A patch of protein surface that mixes exposed hydrophobic side chains with a cluster of acids poses an awkward chemical problem. A binder has to cover the greasy parts without stranding charged groups or backbone atoms away from water. The site considered here, on a protein adenylyltransferase, is such a patch, and the binder is a 64-residue minibinder that approaches it with two helices.

Target sequence, which may be one domain of the protein: MPPPIEELKTRIARTLKRHDVARAAIFGSFARGDAEENSDLDILVEFRGEKSLLDLVGLKLELEDSLGISVDVLTYNALHPAIRDRVLSEQVMVL

Starting binder: MKEEEKRKRRERKKLKELLEELFDEQVKVYKKILKRYLGDDVKVDDEDREKLRKEYIKFPFKDD

All structures and effects on binding described here are computational predictions, with no laboratory measurements behind them. Each mutant is made from the baseline, the best design so far, and its mutation is carried forward only if it improves on that baseline.

## Mutant 1: F59N

Phe59, in the loop after the binder's second helix, only grazes the target's Ser52. Replacing it with asparagine is predicted to be tolerated but brings no gain, so the starting design remains the baseline. Asn59 makes no lasting contact with the target, which suggests that the ring's light touch contributes little.

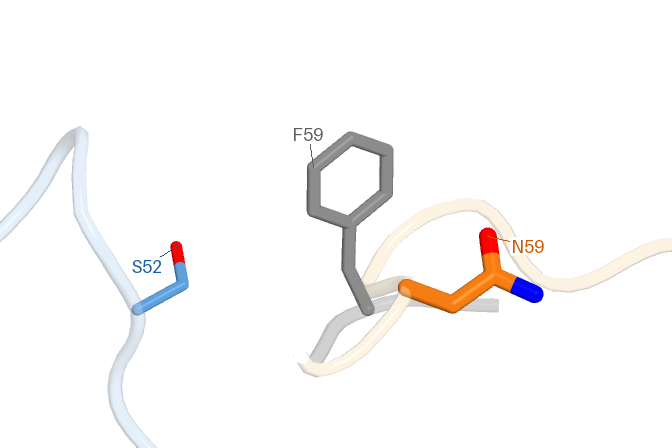
F59N beside the target's Ser52, with the old side chain in gray, the new one in orange and the target in blue. These views use one predicted model apiece and draw its polar contacts as dashes; the description keeps to bonds found in a majority of the models.

## Mutant 2: F23R

On the first helix, binder Phe23 brushes the target's Leu53. Arginine in its place is computed to be unfavorable and is dropped. Arg23 touches Leu53 just as lightly, while binder Leu52 loses its packing against target Ala78. A charge may be unwelcome in this hydrophobic neighborhood, but the direct contacts offer little explanation.

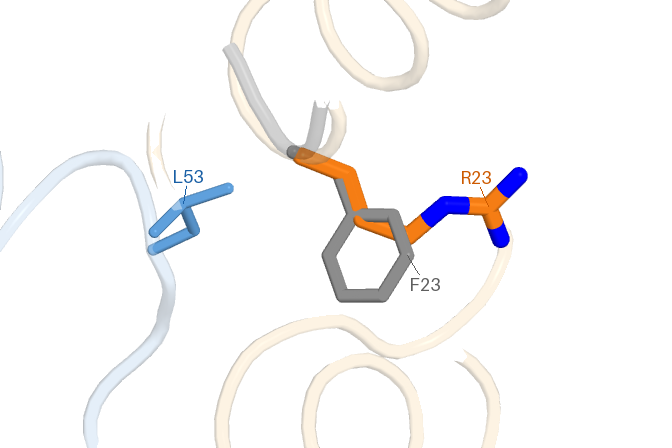
F23R and the target's Leu53.

## Mutant 3: Y56M

Tyr56, on the binder's second helix, lies against target Leu53, Leu56, Thr75 and Ala78. It hydrogen bonds to both the side chain and the backbone of Thr75, and its own backbone pairs with that of Leu53. With methionine here, predicted affinity falls, and the tyrosine stays.

Met56 retains only the backbone bond and packing with Leu53, and binder Lys58 also loses touch with target Glu50. Methionine is hydrophobic, but it probably cannot replace a broad ring that also delivers a hydroxyl to a polar partner.

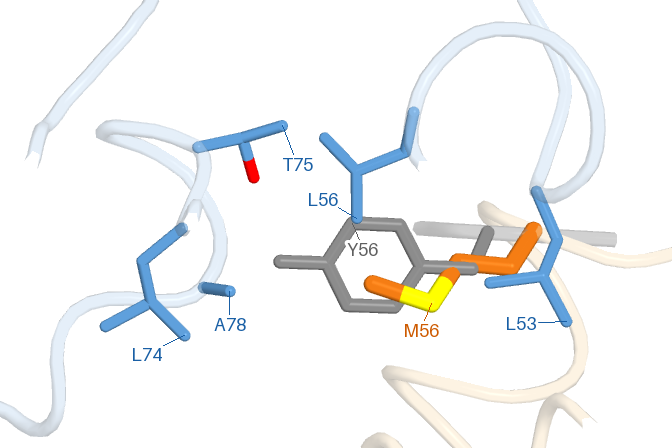
Y56M among target residues Leu53, Leu56, Leu74, Thr75 and Ala78.

## Mutant 4: L18F

Leu18, on the binder's first helix, has no consistent contact with the target. The phenylalanine mutant is level with the baseline by the score and is not kept. The larger ring reaches target Leu54, and binder Lys58 gains a salt bridge to target Glu50 and a hydrogen bond to the backbone of target Lys51. These peripheral additions apparently count for little.

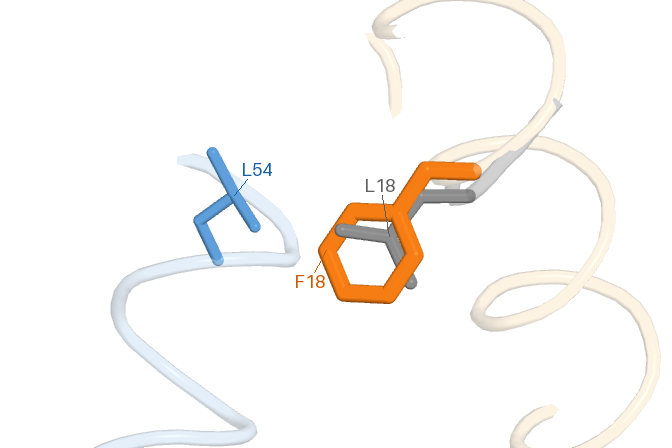
L18F and the target's Leu54.

## Mutant 5: V29I

Binder Val29, further along the first helix, rests against the target's Asp72. Isoleucine leaves predicted affinity essentially unchanged, so the baseline stands. Ile29 meets the same aspartate, and its extra carbon seems to find nothing new to cover.

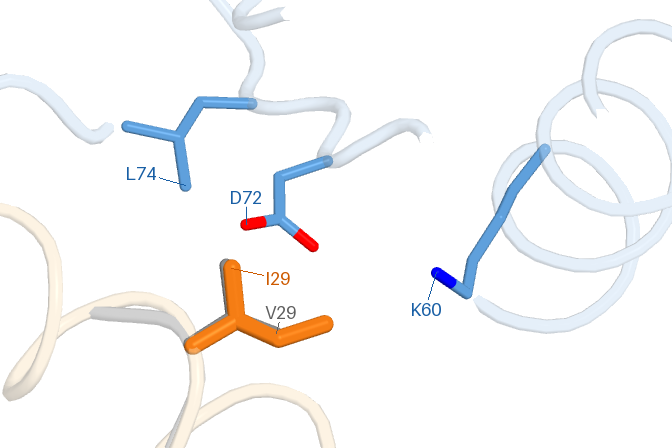
V29I with target residues Lys60, Asp72 and Leu74.

## Mutant 6: F23W

This mutation swaps binder Phe23, with its glancing contact to target Leu53, for the larger tryptophan. The mutant is inferior by the score and is discarded. Trp23 still only skims Leu53, so the contacts do not explain the loss. Since a charged residue and a bigger aromatic both fare worse, phenylalanine may suit the binder's own local packing.

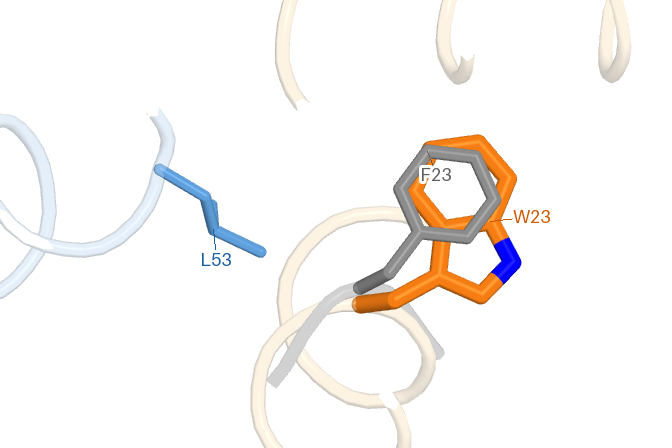
F23W and the target's Leu53.

## Mutant 7: L38A

Leu38, at the end of the binder's first helix, covers target Ala82 and Ile83. Trimming it to alanine is predicted to be tolerated, though the baseline keeps leucine. Ala38 hardly reaches Ile83, and binder Glu55 loses its packing with target Asn77. However, binder Val42 now meets target His80 and Ala82, which may make up for the missing bulk.

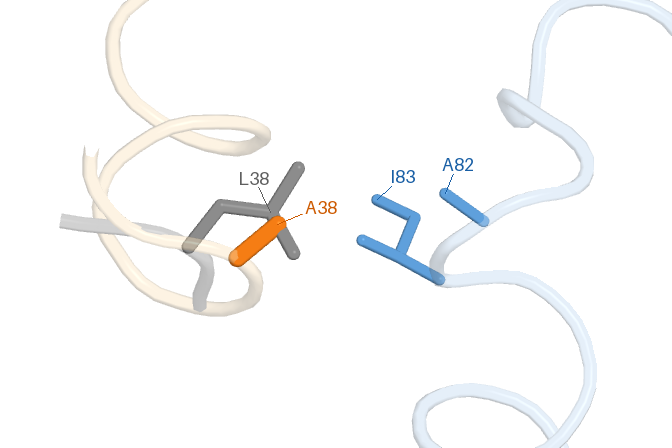
L38A beside target residues Ala82 and Ile83.

## Mutant 8: E55L

On the second helix, binder Glu55 hydrogen bonds to target Thr75 and sits against both Thr75 and Asn77. Leucine here is computed to be neutral and is not adopted.

Leu55 gives up the hydrogen bond and touches Asn77 and target Ala78, while binder Leu52 and Tyr56 both lose that alanine. Binder Lys58 trades packing with target Glu50 for a salt bridge to it and also meets target Ser52. The result looks like a redistribution of contacts with no net benefit.

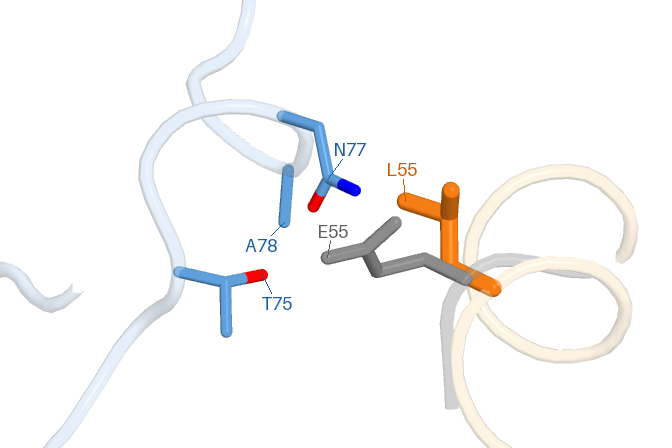
E55L with target residues Thr75, Asn77 and Ala78.

## Mutant 9: K32E

Lys32, on the binder's first helix, forms salt bridges with target Asp40 and Asp72, and glutamate reverses its charge. Predicted affinity holds about steady, and the baseline is unchanged. Glu32 has no stable partner on the target. Exposed salt bridges often yield little because water solvates the separate charges well, and that may be the case here.

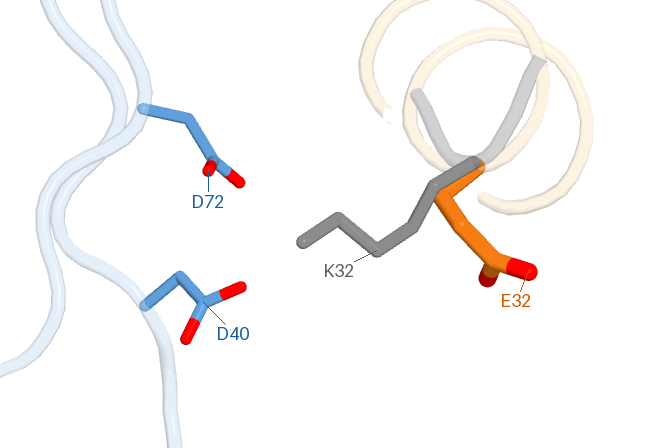
K32E with the target's Asp40 and Asp72.

## Mutant 10: K51M

Binder Lys51, on the second helix, makes only faint contact with target Asn77, Leu79 and Pro81. Methionine in its place is predicted to be advantageous, and this mutant becomes the baseline.

Met51 settles against target Ala78, which binder Leu52 no longer touches. New salt bridges join binder Arg36 to target Asp72 and binder Lys58 to target Glu50, while binder Leu22 loses target Val57. A plausible reason for the gain is that methionine offers much of lysine's reach without a charge to keep hydrated, so it can lie on alanine's methyl group.

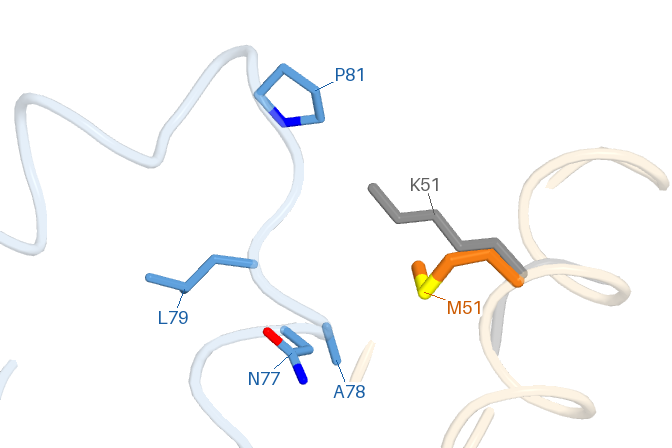
K51M among target residues Asn77, Ala78, Leu79 and Pro81.

## Mutant 11: I33H

In the baseline, which now carries K51M, Ile33 of the first helix contacts target Phe27 and Leu74. A change to histidine is computed to make little difference and is not retained.

His33 keeps both partners, adds packing with target Asp42, and hydrogen bonds to Asp42 and target Asp72. Contacts elsewhere shift both ways: binder Val29 gains Leu74, for example, while binder Arg36 loses its bridge to Asp72. The new hydrogen bonds may only just repay the cost of taking polar groups out of water.

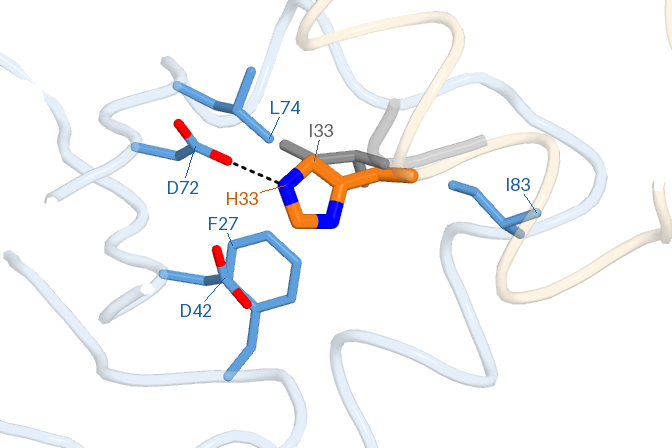
I33H among target residues Phe27, Asp42, Asp72, Leu74 and Ile83.

## Mutant 12: L18F

Binder Leu18 still lacks a steady target contact, and phenylalanine is now tried alongside Met51. By the score, the mutant is equivalent to the baseline, so leucine remains. Phe18 again reaches target Leu54, and binder Leu22 regains target Val57. In both backgrounds, covering Leu54 from this position appears to add little.

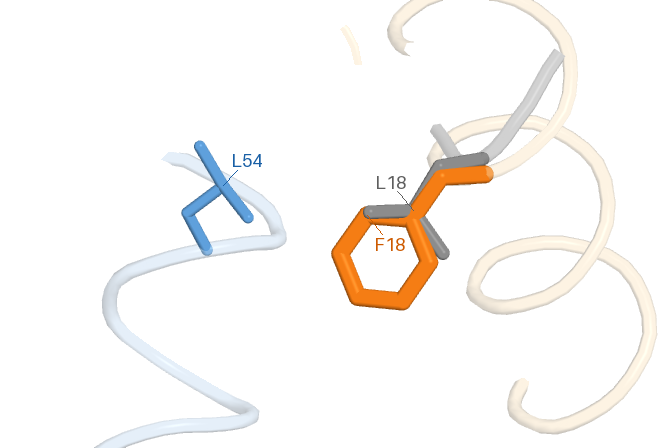
L18F shown with target Leu54.

## Mutant 13: Y56T

Threonine replaces binder Tyr56, which spans target Leu53, Leu56, Thr75 and Ala78 and hydrogen bonds to Thr75 and the Leu53 backbone. Predicted affinity falls sharply, and the mutation is rejected.

Of those contacts, Thr56 keeps only the backbone bond. Binder Glu55 also loses its hydrogen bond to Thr75, and binder Ile33 and Arg36 lose target Leu74 and Asp72, respectively, although binder Asp48 gains a hydrogen bond to target His80. Together with Y56M, this suggests that neither hydrophobicity nor a hydroxyl is enough alone. The ring probably both fills the space and holds the hydroxyl within reach of Thr75.

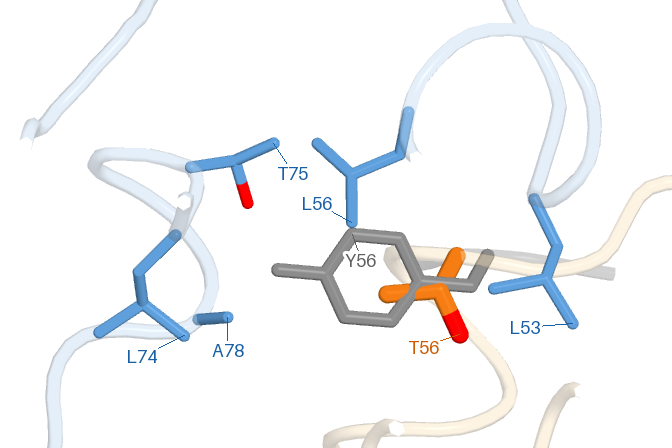
Y56T among target residues Leu53, Leu56, Leu74, Thr75 and Ala78.

## Mutant 14: Y37R

Near the end of the first helix, binder Tyr37 nestles among target Phe27, Ile83, Arg86, Val87 and Glu90. It hydrogen bonds to Glu90 and, through its backbone, to Arg86. Arginine here is predicted to be damaging, and the baseline stands.

Arg37 forms a salt bridge with Glu90 and still touches Ile83 and Val87, but it loses Phe27 and Arg86 and brings its positive charge close to target Arg32. Nearby, binder Ile33 and Leu38 lose some packing too. The salt bridge seems to be poor compensation for a looser fit and likely charge repulsion.

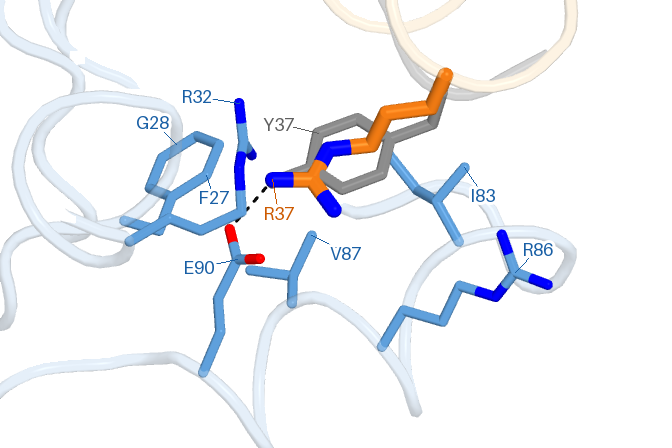
Y37R with target residues including Phe27, Arg32, Ile83, Arg86, Val87 and Glu90.

## Mutant 15: Y37I

The same binder tyrosine, with its broad packing and its hydrogen bond to target Glu90, now becomes isoleucine. This mutant is inferior by the score and is set aside. Ile37 holds on to target Ile83 and Arg86, backbone bond included, but loses target Phe27, Val87 and Glu90. Because an uncharged replacement also falls short, the likely common cause is the loss of a ring that spans the hydrophobic surface and ends in a polar tip.

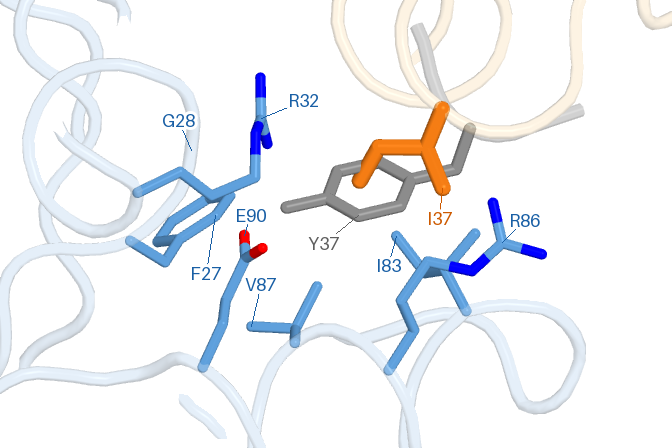
Y37I with target residues including Phe27, Ile83, Arg86, Val87 and Glu90.

## Mutant 16: Y30W

Tyr30, on the binder's first helix, leans on the target's His80. Tryptophan is predicted to be tolerated, with no advantage to carry forward. Trp30 keeps His80 and adds packing with target Ala78 and a hydrogen bond to its backbone. Binder Ile33 and Arg36 lose their respective contacts with target Leu74 and Asp72, however, so gains and losses may cancel.

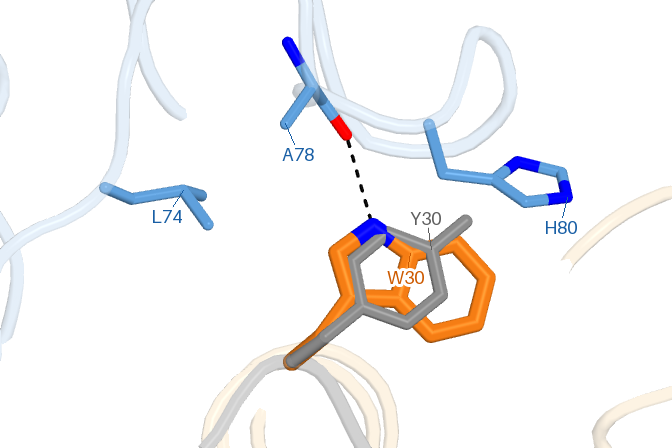
Y30W with target residues Leu74, Ala78 and His80.

## Mutant 17: D64L

Asp64 sits at the tip of the binder's C-terminal loop and has no persistent contact with the target. Changing it to leucine is computed to be favorable, and the mutation joins K51M in the baseline.

Leu64 makes no steady target contact either. Elsewhere, binder Phe61 now lies against target Leu54 and binder Leu22 regains target Val57, while the salt bridges that appeared with K51M are lost. Removing a charged side chain may let the tail settle differently, but no direct contact explains the gain.

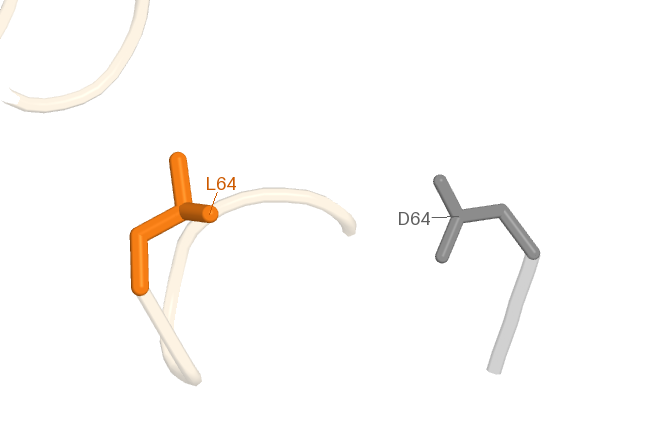
D64L, with the old binder laid onto the new pose and no target residue near enough to be drawn.

## The final design

The best design carries K51M/D64L. It is superior to the starting binder by the score, and its interface is predicted with confidence.

Final sequence: MKEEEKRKRRERKKLKELLEELFDEQVKVYKKILKRYLGDDVKVDDEDREMLRKEYIKFPFKDL

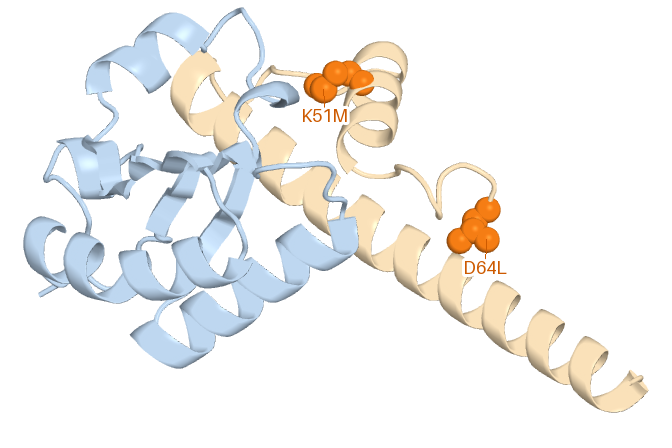
The whole final complex, with the target in pale blue, the binder in pale orange and the K51M/D64L side chains as orange spheres.

## What this target wants

Above all, the predictions favor a tyrosine on each binder helix. Tyr56 covers the surface around target Leu53 and Leu56 while hydrogen bonding to target Thr75, and Tyr37 lies among target Phe27, Ile83 and Val87 while reaching target Glu90. Binder Leu19, Leu22, Gln26, Leu34 and Arg36 supply further modelled contacts, though no mutant tests them.

The predictions also favor phenylalanine at binder position 23, methionine over lysine at 51 beside target Ala78, and leucine over aspartate at 64, apparently for indirect reasons. Binder positions 18, 29, 30, 32, 33, 38, 55 and 59 accept the substitutions tried without benefit, even when new contacts form. The changes to avoid are arginine or tryptophan at 23 and replacing either key tyrosine with a side chain that offers only part of its chemistry, whether hydrophobic bulk, a hydroxyl or a long reach to a polar partner.